Designing a minibinder against a Mycolicibacterium ANTAR domain-containing protein

Target sequence: MFSWFVYFWVMLQARDDIRGEDRAADRDFQDQLSEAVQAVSNHRAVIEQAKGMLMLLHDLDADAAFELLRWRSQDRNVKLRVLAEQVVAEFRRLSAAAPLPREVYDRCFMNAHERSGDASA

Starting binder: DSEFGELEEMWYFIEFLEILAEKTNNPAIRKLAKEIISEMKKAMEGFDQGDEDFREQMEKIEELIEKLVKLIKEERKKKKQ

All structures and binding effects here are computed rather than measured, and they may be mistaken.

Does swapping E62K in the binder undermine its predicted binding? No, it builds on it. E62, in the third helix, lies against the target's W4 and Y7. Lysine keeps both and also reaches target F2, perhaps because its long, flexible chain suits this aromatic patch. E62K is carried forward.

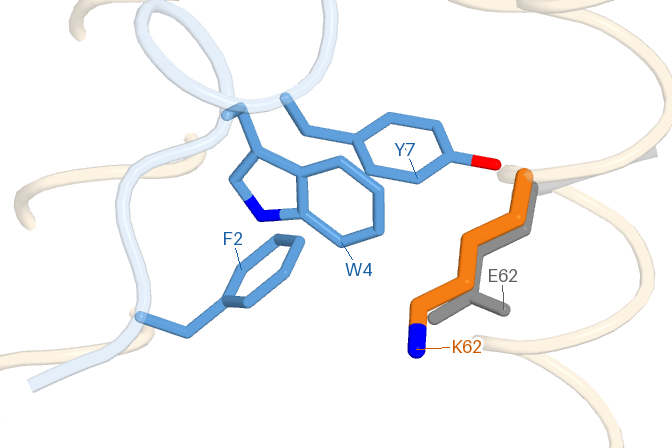
E62K beside target F2, W4 and Y7, with the old side chain in gray, the new one in orange and target residues in blue. Only one of the repeated predictions is pictured each time, with dashes for its possible hydrogen bonds; some don't hold up in repeat predictions, and the text doesn't count them.

How should the variant with E6L, E15Q and K62R be classed? As strongly affinity-reducing in the prediction, with no reliable placement on the target. Binder E6 only grazed target M1, but E15 rested on target V40 and hydrogen-bonded to H43, and K62 covered the aromatic patch. The loss cannot be traced to any one swap, and none is kept.

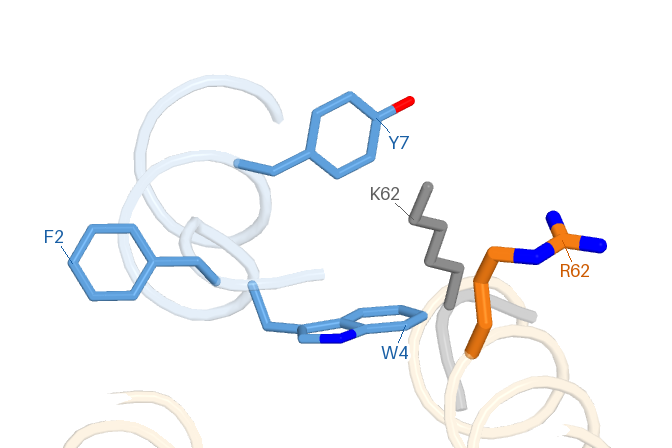
K62R with target F2, W4 and Y7.

Is F13W expected to improve or spoil binding? It tends to spoil it. Tryptophan, in the first helix, meets the same target W4, F5 and F8 as phenylalanine did. However, binder M10 loses target W4, F16 loses L33, and K62 loses F2. The larger ring may be pushing its neighbors out of place, so F13 stays.

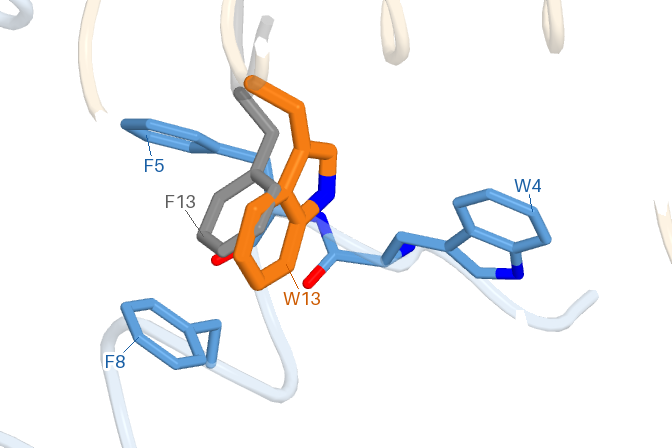
F13W with target W4, F5 and F8.

Does K73H weaken the modelled binding of the best design so far? No, it keeps pace. Binder K73 touches target L12 and hydrogen-bonds to the backbone of L12 and A14, whereas histidine leans on target R15. The even trade suggests that those hydrogen bonds are dispensable. With no clear gain, K73 stays.

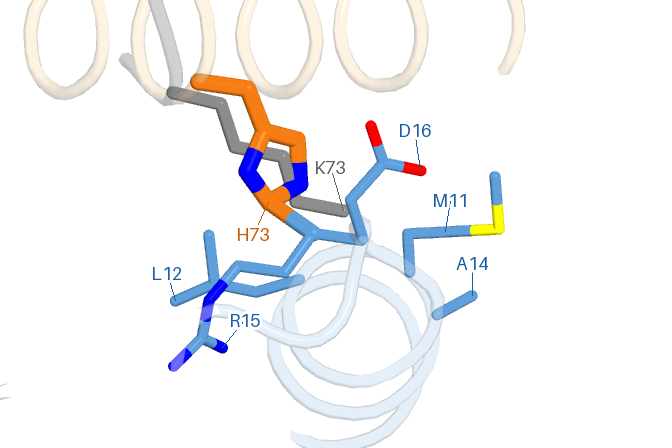
K73H with target M11, L12, A14, R15 and D16.

Is the pair M10L and I19L predicted to be affinity-enhancing, affinity-reducing or neutral? Affinity-reducing. Binder L10 still meets target W4, but where I19 sat firmly on target A36, leucine only brushes A36, A39 and V40. Binder K62 also loses target F2. Both swaps preserve hydrophobic character, so shape probably matters at one site or both. The pair is dropped.

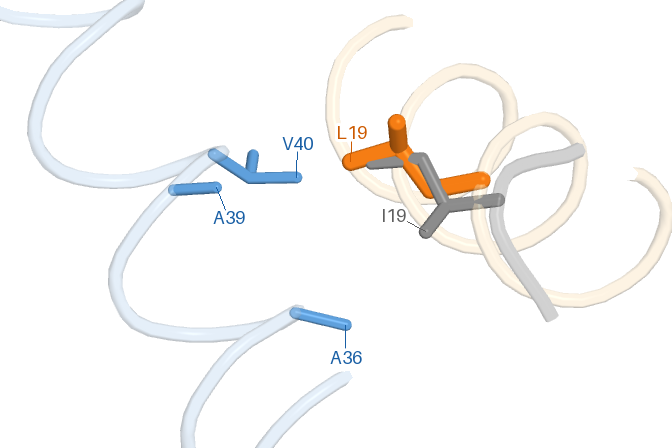
I19L with target A36, A39 and V40.

Would E8Q with E9N help or harm predicted binding? It harms it badly, leaving no trustworthy model of the complex. Binder E8 formed a salt bridge with target K51, and E9 formed one with R44. Neutral amides cannot supply that charge pairing. Losing it plausibly outweighs any relief of the repulsion between E8 and target E48 and D63. Both glutamates stay.

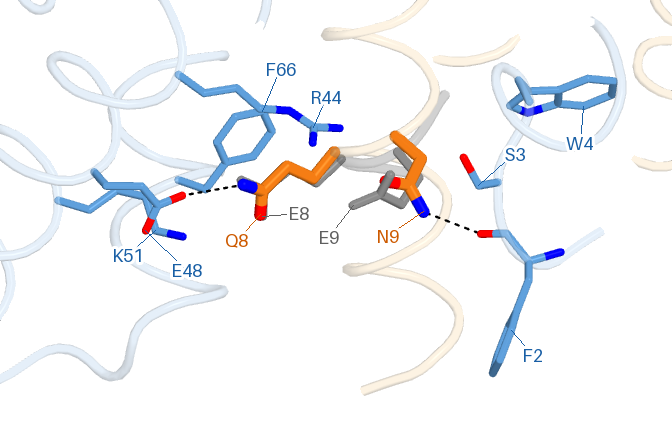
E8Q and E9N with target residues including R44, E48, K51 and F66.

Do I65E, K73L and K80E together undermine the best design so far? Yes, binding is predicted to weaken. Binder I65 nestled among target W4, Y7 and F8, while glutamate retains only W4. L73 finds no lasting partner, and E80 gives up the salt bridge to target D22, touching A25 instead. A charge among aromatic rings is a likely cost, though it is not tested alone. All three are dropped.

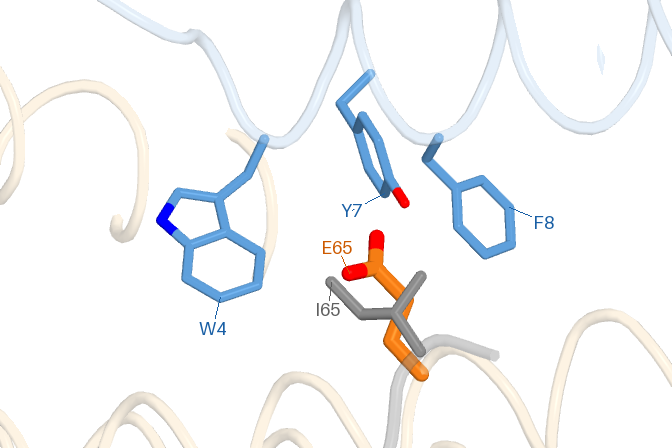
I65E with target W4, Y7 and F8.

Which way does the variant with G5K and E66K move computed affinity? It is about neutral. Binder position 5 only skims target M1 and D63 with either residue. K66 loses the glutamate's hydrogen bond to target Y7 but lies along Y7 and M11. These sites seem tolerant, and the design is left unchanged.

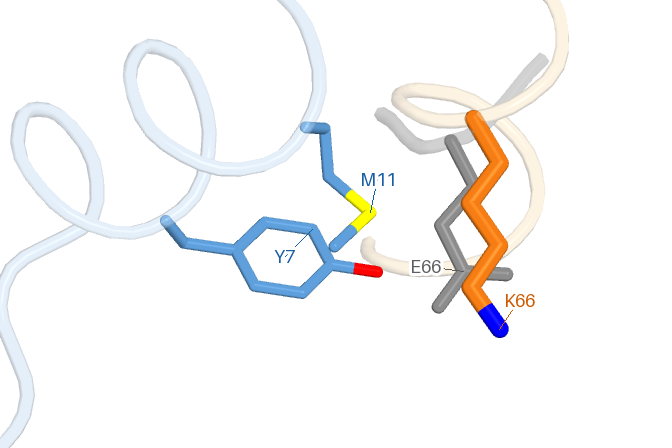
E66K with target Y7 and M11.

Do S2F and F13M tend to improve or spoil modelled binding? They tend to spoil it. Binder position 2 has no stable target contact before or after. M13 still reaches target W4, F5 and F8, but binder F16 loses target L33 and I65 loses F8. Together with F13W, this suggests that phenylalanine fits especially well, although S2F may contribute. Neither swap is kept.

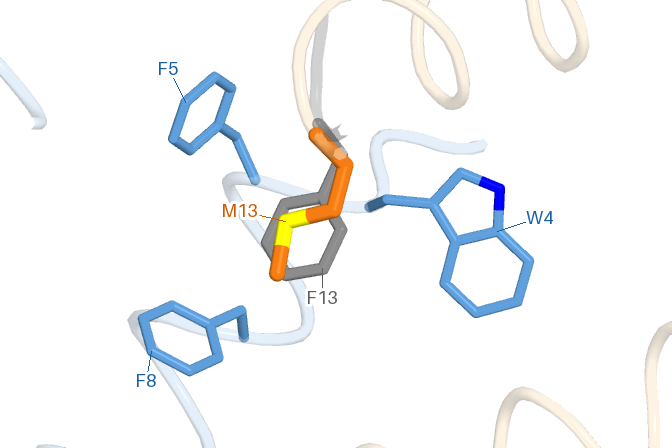
F13M with target W4, F5 and F8.

Do W11T, R76S and K80R erode predicted binding? No, they strengthen it. Binder W11 touched target F66, R70 and L80, and threonine keeps only F66. S76 touches target A25 in place of arginine's contact with F29 and salt bridge to D26. R80 lacks the lysine's bridge to target D22. These thinner contacts do not explain the gain, but all three swaps are carried forward.

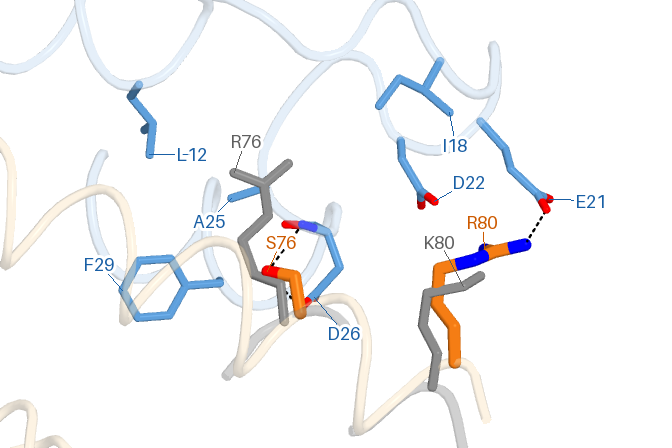
R76S and K80R with target residues including D22, A25, D26 and F29.

Where does the variant with Y12D, F13L and K62M fall on predicted affinity? It is sharply affinity-reducing and cannot be positioned with confidence. Binder Y12 lay across target V40, R44 and I47, while F13 and K62 engaged the aromatic patch around target W4. Removing two rings and putting a charge near hydrophobic residues probably disrupts the core, though the swaps' shares are unknown. None is kept.

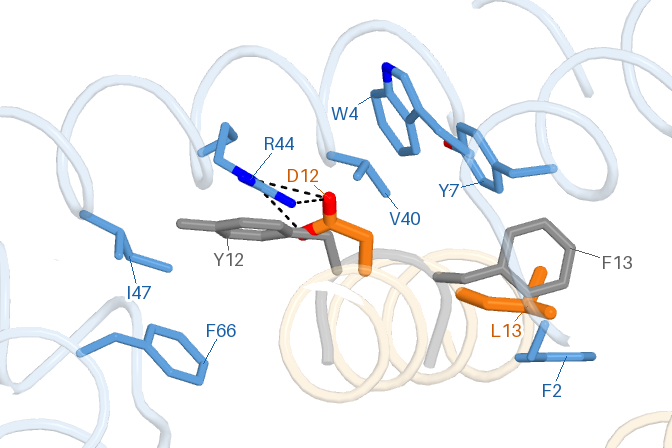
Y12D and F13L with target residues including W4, V40, R44 and I47.

Is binding expected to gain or suffer from E9S with M10W? It suffers. Binder E9 touched target M1 and paired with R44, whereas the short, neutral serine merely grazes F2 and S3. W10 meets target W4 just as methionine did. The missing salt bridge is a plausible cause, though tryptophan's bulk could also matter. The pair is dropped.

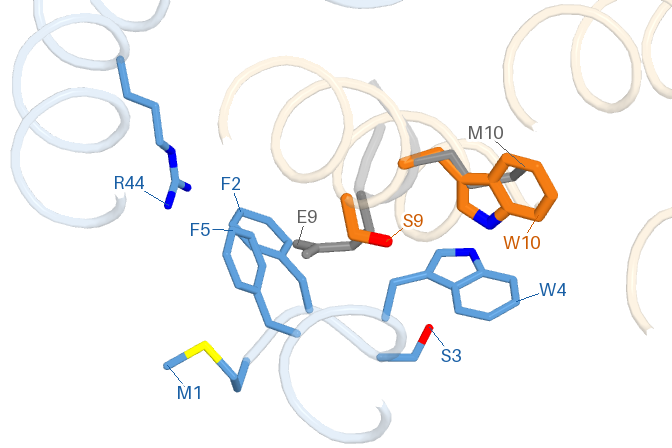
E9S and M10W with target residues including M1, F2, S3, W4 and R44.

Does I65V set back the best design so far? No, its predicted binding keeps pace. Valine, one carbon smaller, retains target W4 and Y7 but no longer reaches F8. The site appears to tolerate a smaller side chain that remains hydrophobic. With nothing clearly gained, I65 stays.

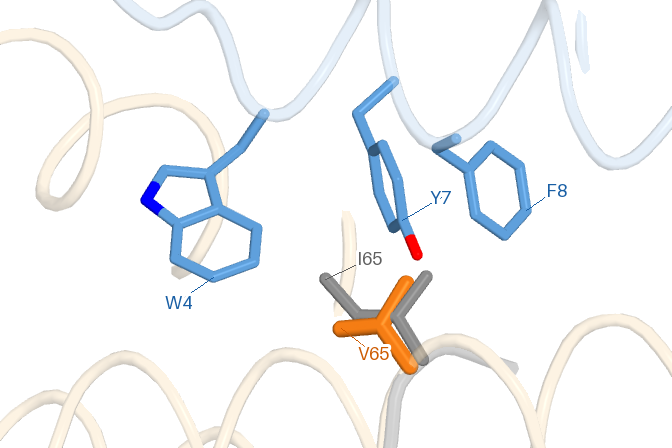
I65V with target W4, Y7 and F8.

How does the prediction class E15D with V69D? As affinity-enhancing. Binder D15 keeps the contact with target V40 and the hydrogen bond to H43. V69 touched target F8, M11 and L12, while aspartate keeps F8 and forms a salt bridge with R15. The binder also shifts: its E6 and E9 meet target V6, E9 hydrogen-bonds to W9, and M10 and F13 leave target W4. The new bridge and new seating may both help. Both swaps are carried forward.

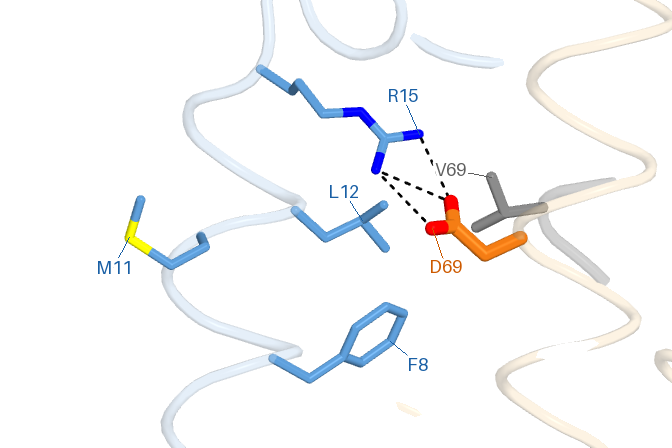
V69D with target F8, M11, L12 and R15.

Are L20D and E75D predicted to improve or spoil binding? They spoil it severely, and no dependable bound arrangement emerges. Binder L20 lightly touched target F29, L33 and A36, and E75 rested on F29. Aspartate at 20 brings charge to a hydrophobic surface, and aspartate generally favors helices less than either original residue. Either effect could be responsible, and both swaps are dropped.

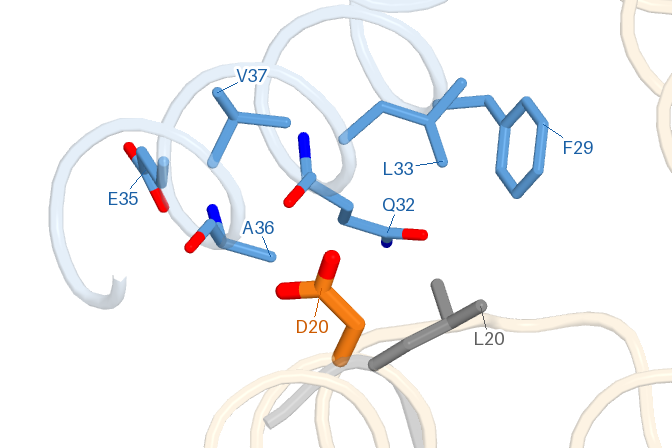
L20D, laid onto the earlier design's pose, with target residues including F29, L33 and A36.

Do E9F and D69M undercut the best design so far? Yes, predicted binding falls a long way. Binder E9 touched target V6, hydrogen-bonded to W9 and paired with R44, but phenylalanine holds no steady contact. M69 keeps target F8 and loses the bridge to R15. Hydrophobic side chains apparently cannot replace this pair of charge interactions, so E9 and D69 stay.

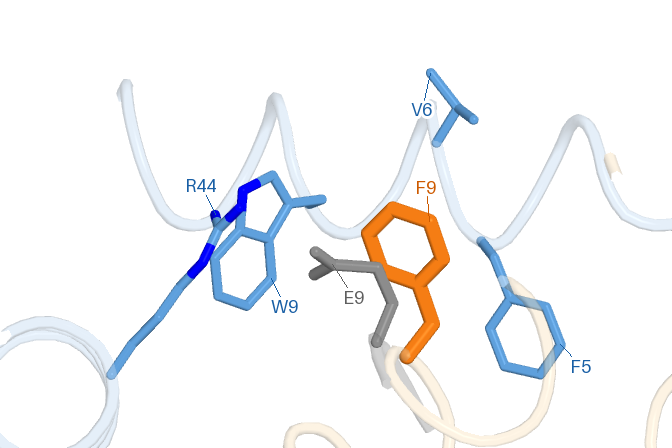
E9F with target F5, V6, W9 and R44.

Is the variant with F16N, I72P and K73R expected to raise affinity, lower it or leave it alone? It lowers it greatly, with no credible bound pose. Binder F16 sat against target W9, A36 and V37, I72 against F29, and K73 beside the like-charged R15. Asparagine removes a hydrophobic ring, proline tends to break helices, and arginine keeps the positive charge. The first two are the likelier causes, and none is kept.

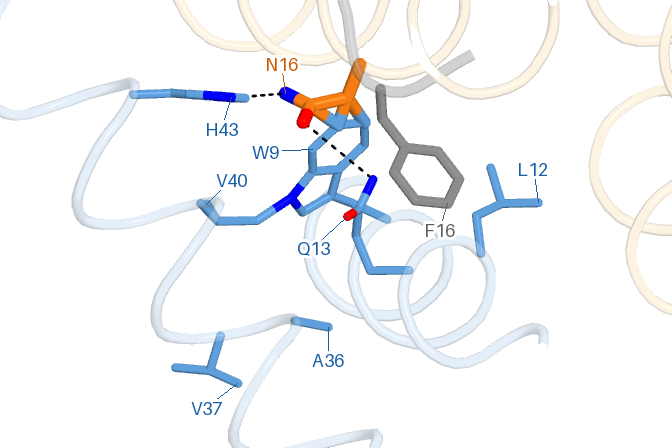
F16N with target residues including W9, A36 and V37.

The best design overall carries W11T, E15D, E62K, V69D, R76S and K80R. It is predicted to bind far better than the start, with a confidently modelled interface.

Final binder: DSEFGELEEMTYFIDFLEILAEKTNNPAIRKLAKEIISEMKKAMEGFDQGDEDFREQMEKIKELIEKLDKLIKEESKKKRQ

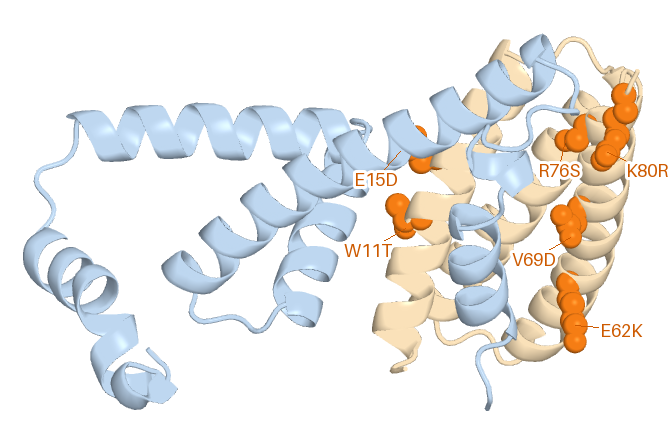
The final complex, with the target in pale blue, the binder in pale orange and the side chains that differ from the start as orange spheres.

What does this target want from a binder? The predictions favor an aromatic core on the first helix: Y12 against target W9, V40, R44 and I47, F13 against F5, F8 and W9, and F16 against W9, A36 and V37. Around it they favor hydrophobic side chains, with binder M10 at target F5, I19 at A36, isoleucine or valine at 65 near W4, and I72 at F29. Lysine is preferred to glutamate at binder position 62, beside target W4.

They also favor acidic binder residues facing the target's polar partners: E8 with K51, E9 with R44 and W9, D15 with H43, and D69 with R15. Smaller polar residues are accommodated at binder positions 11 and 76, and positions 5, 66 and 73 allow some variation.

The predictions argue against removing the charges at binder positions 8 and 9, replacing the core rings, adding charge at 12, 20 or 65, and putting proline in the third helix. Most of these cautions come from combined swaps, so they are less certain for any single position.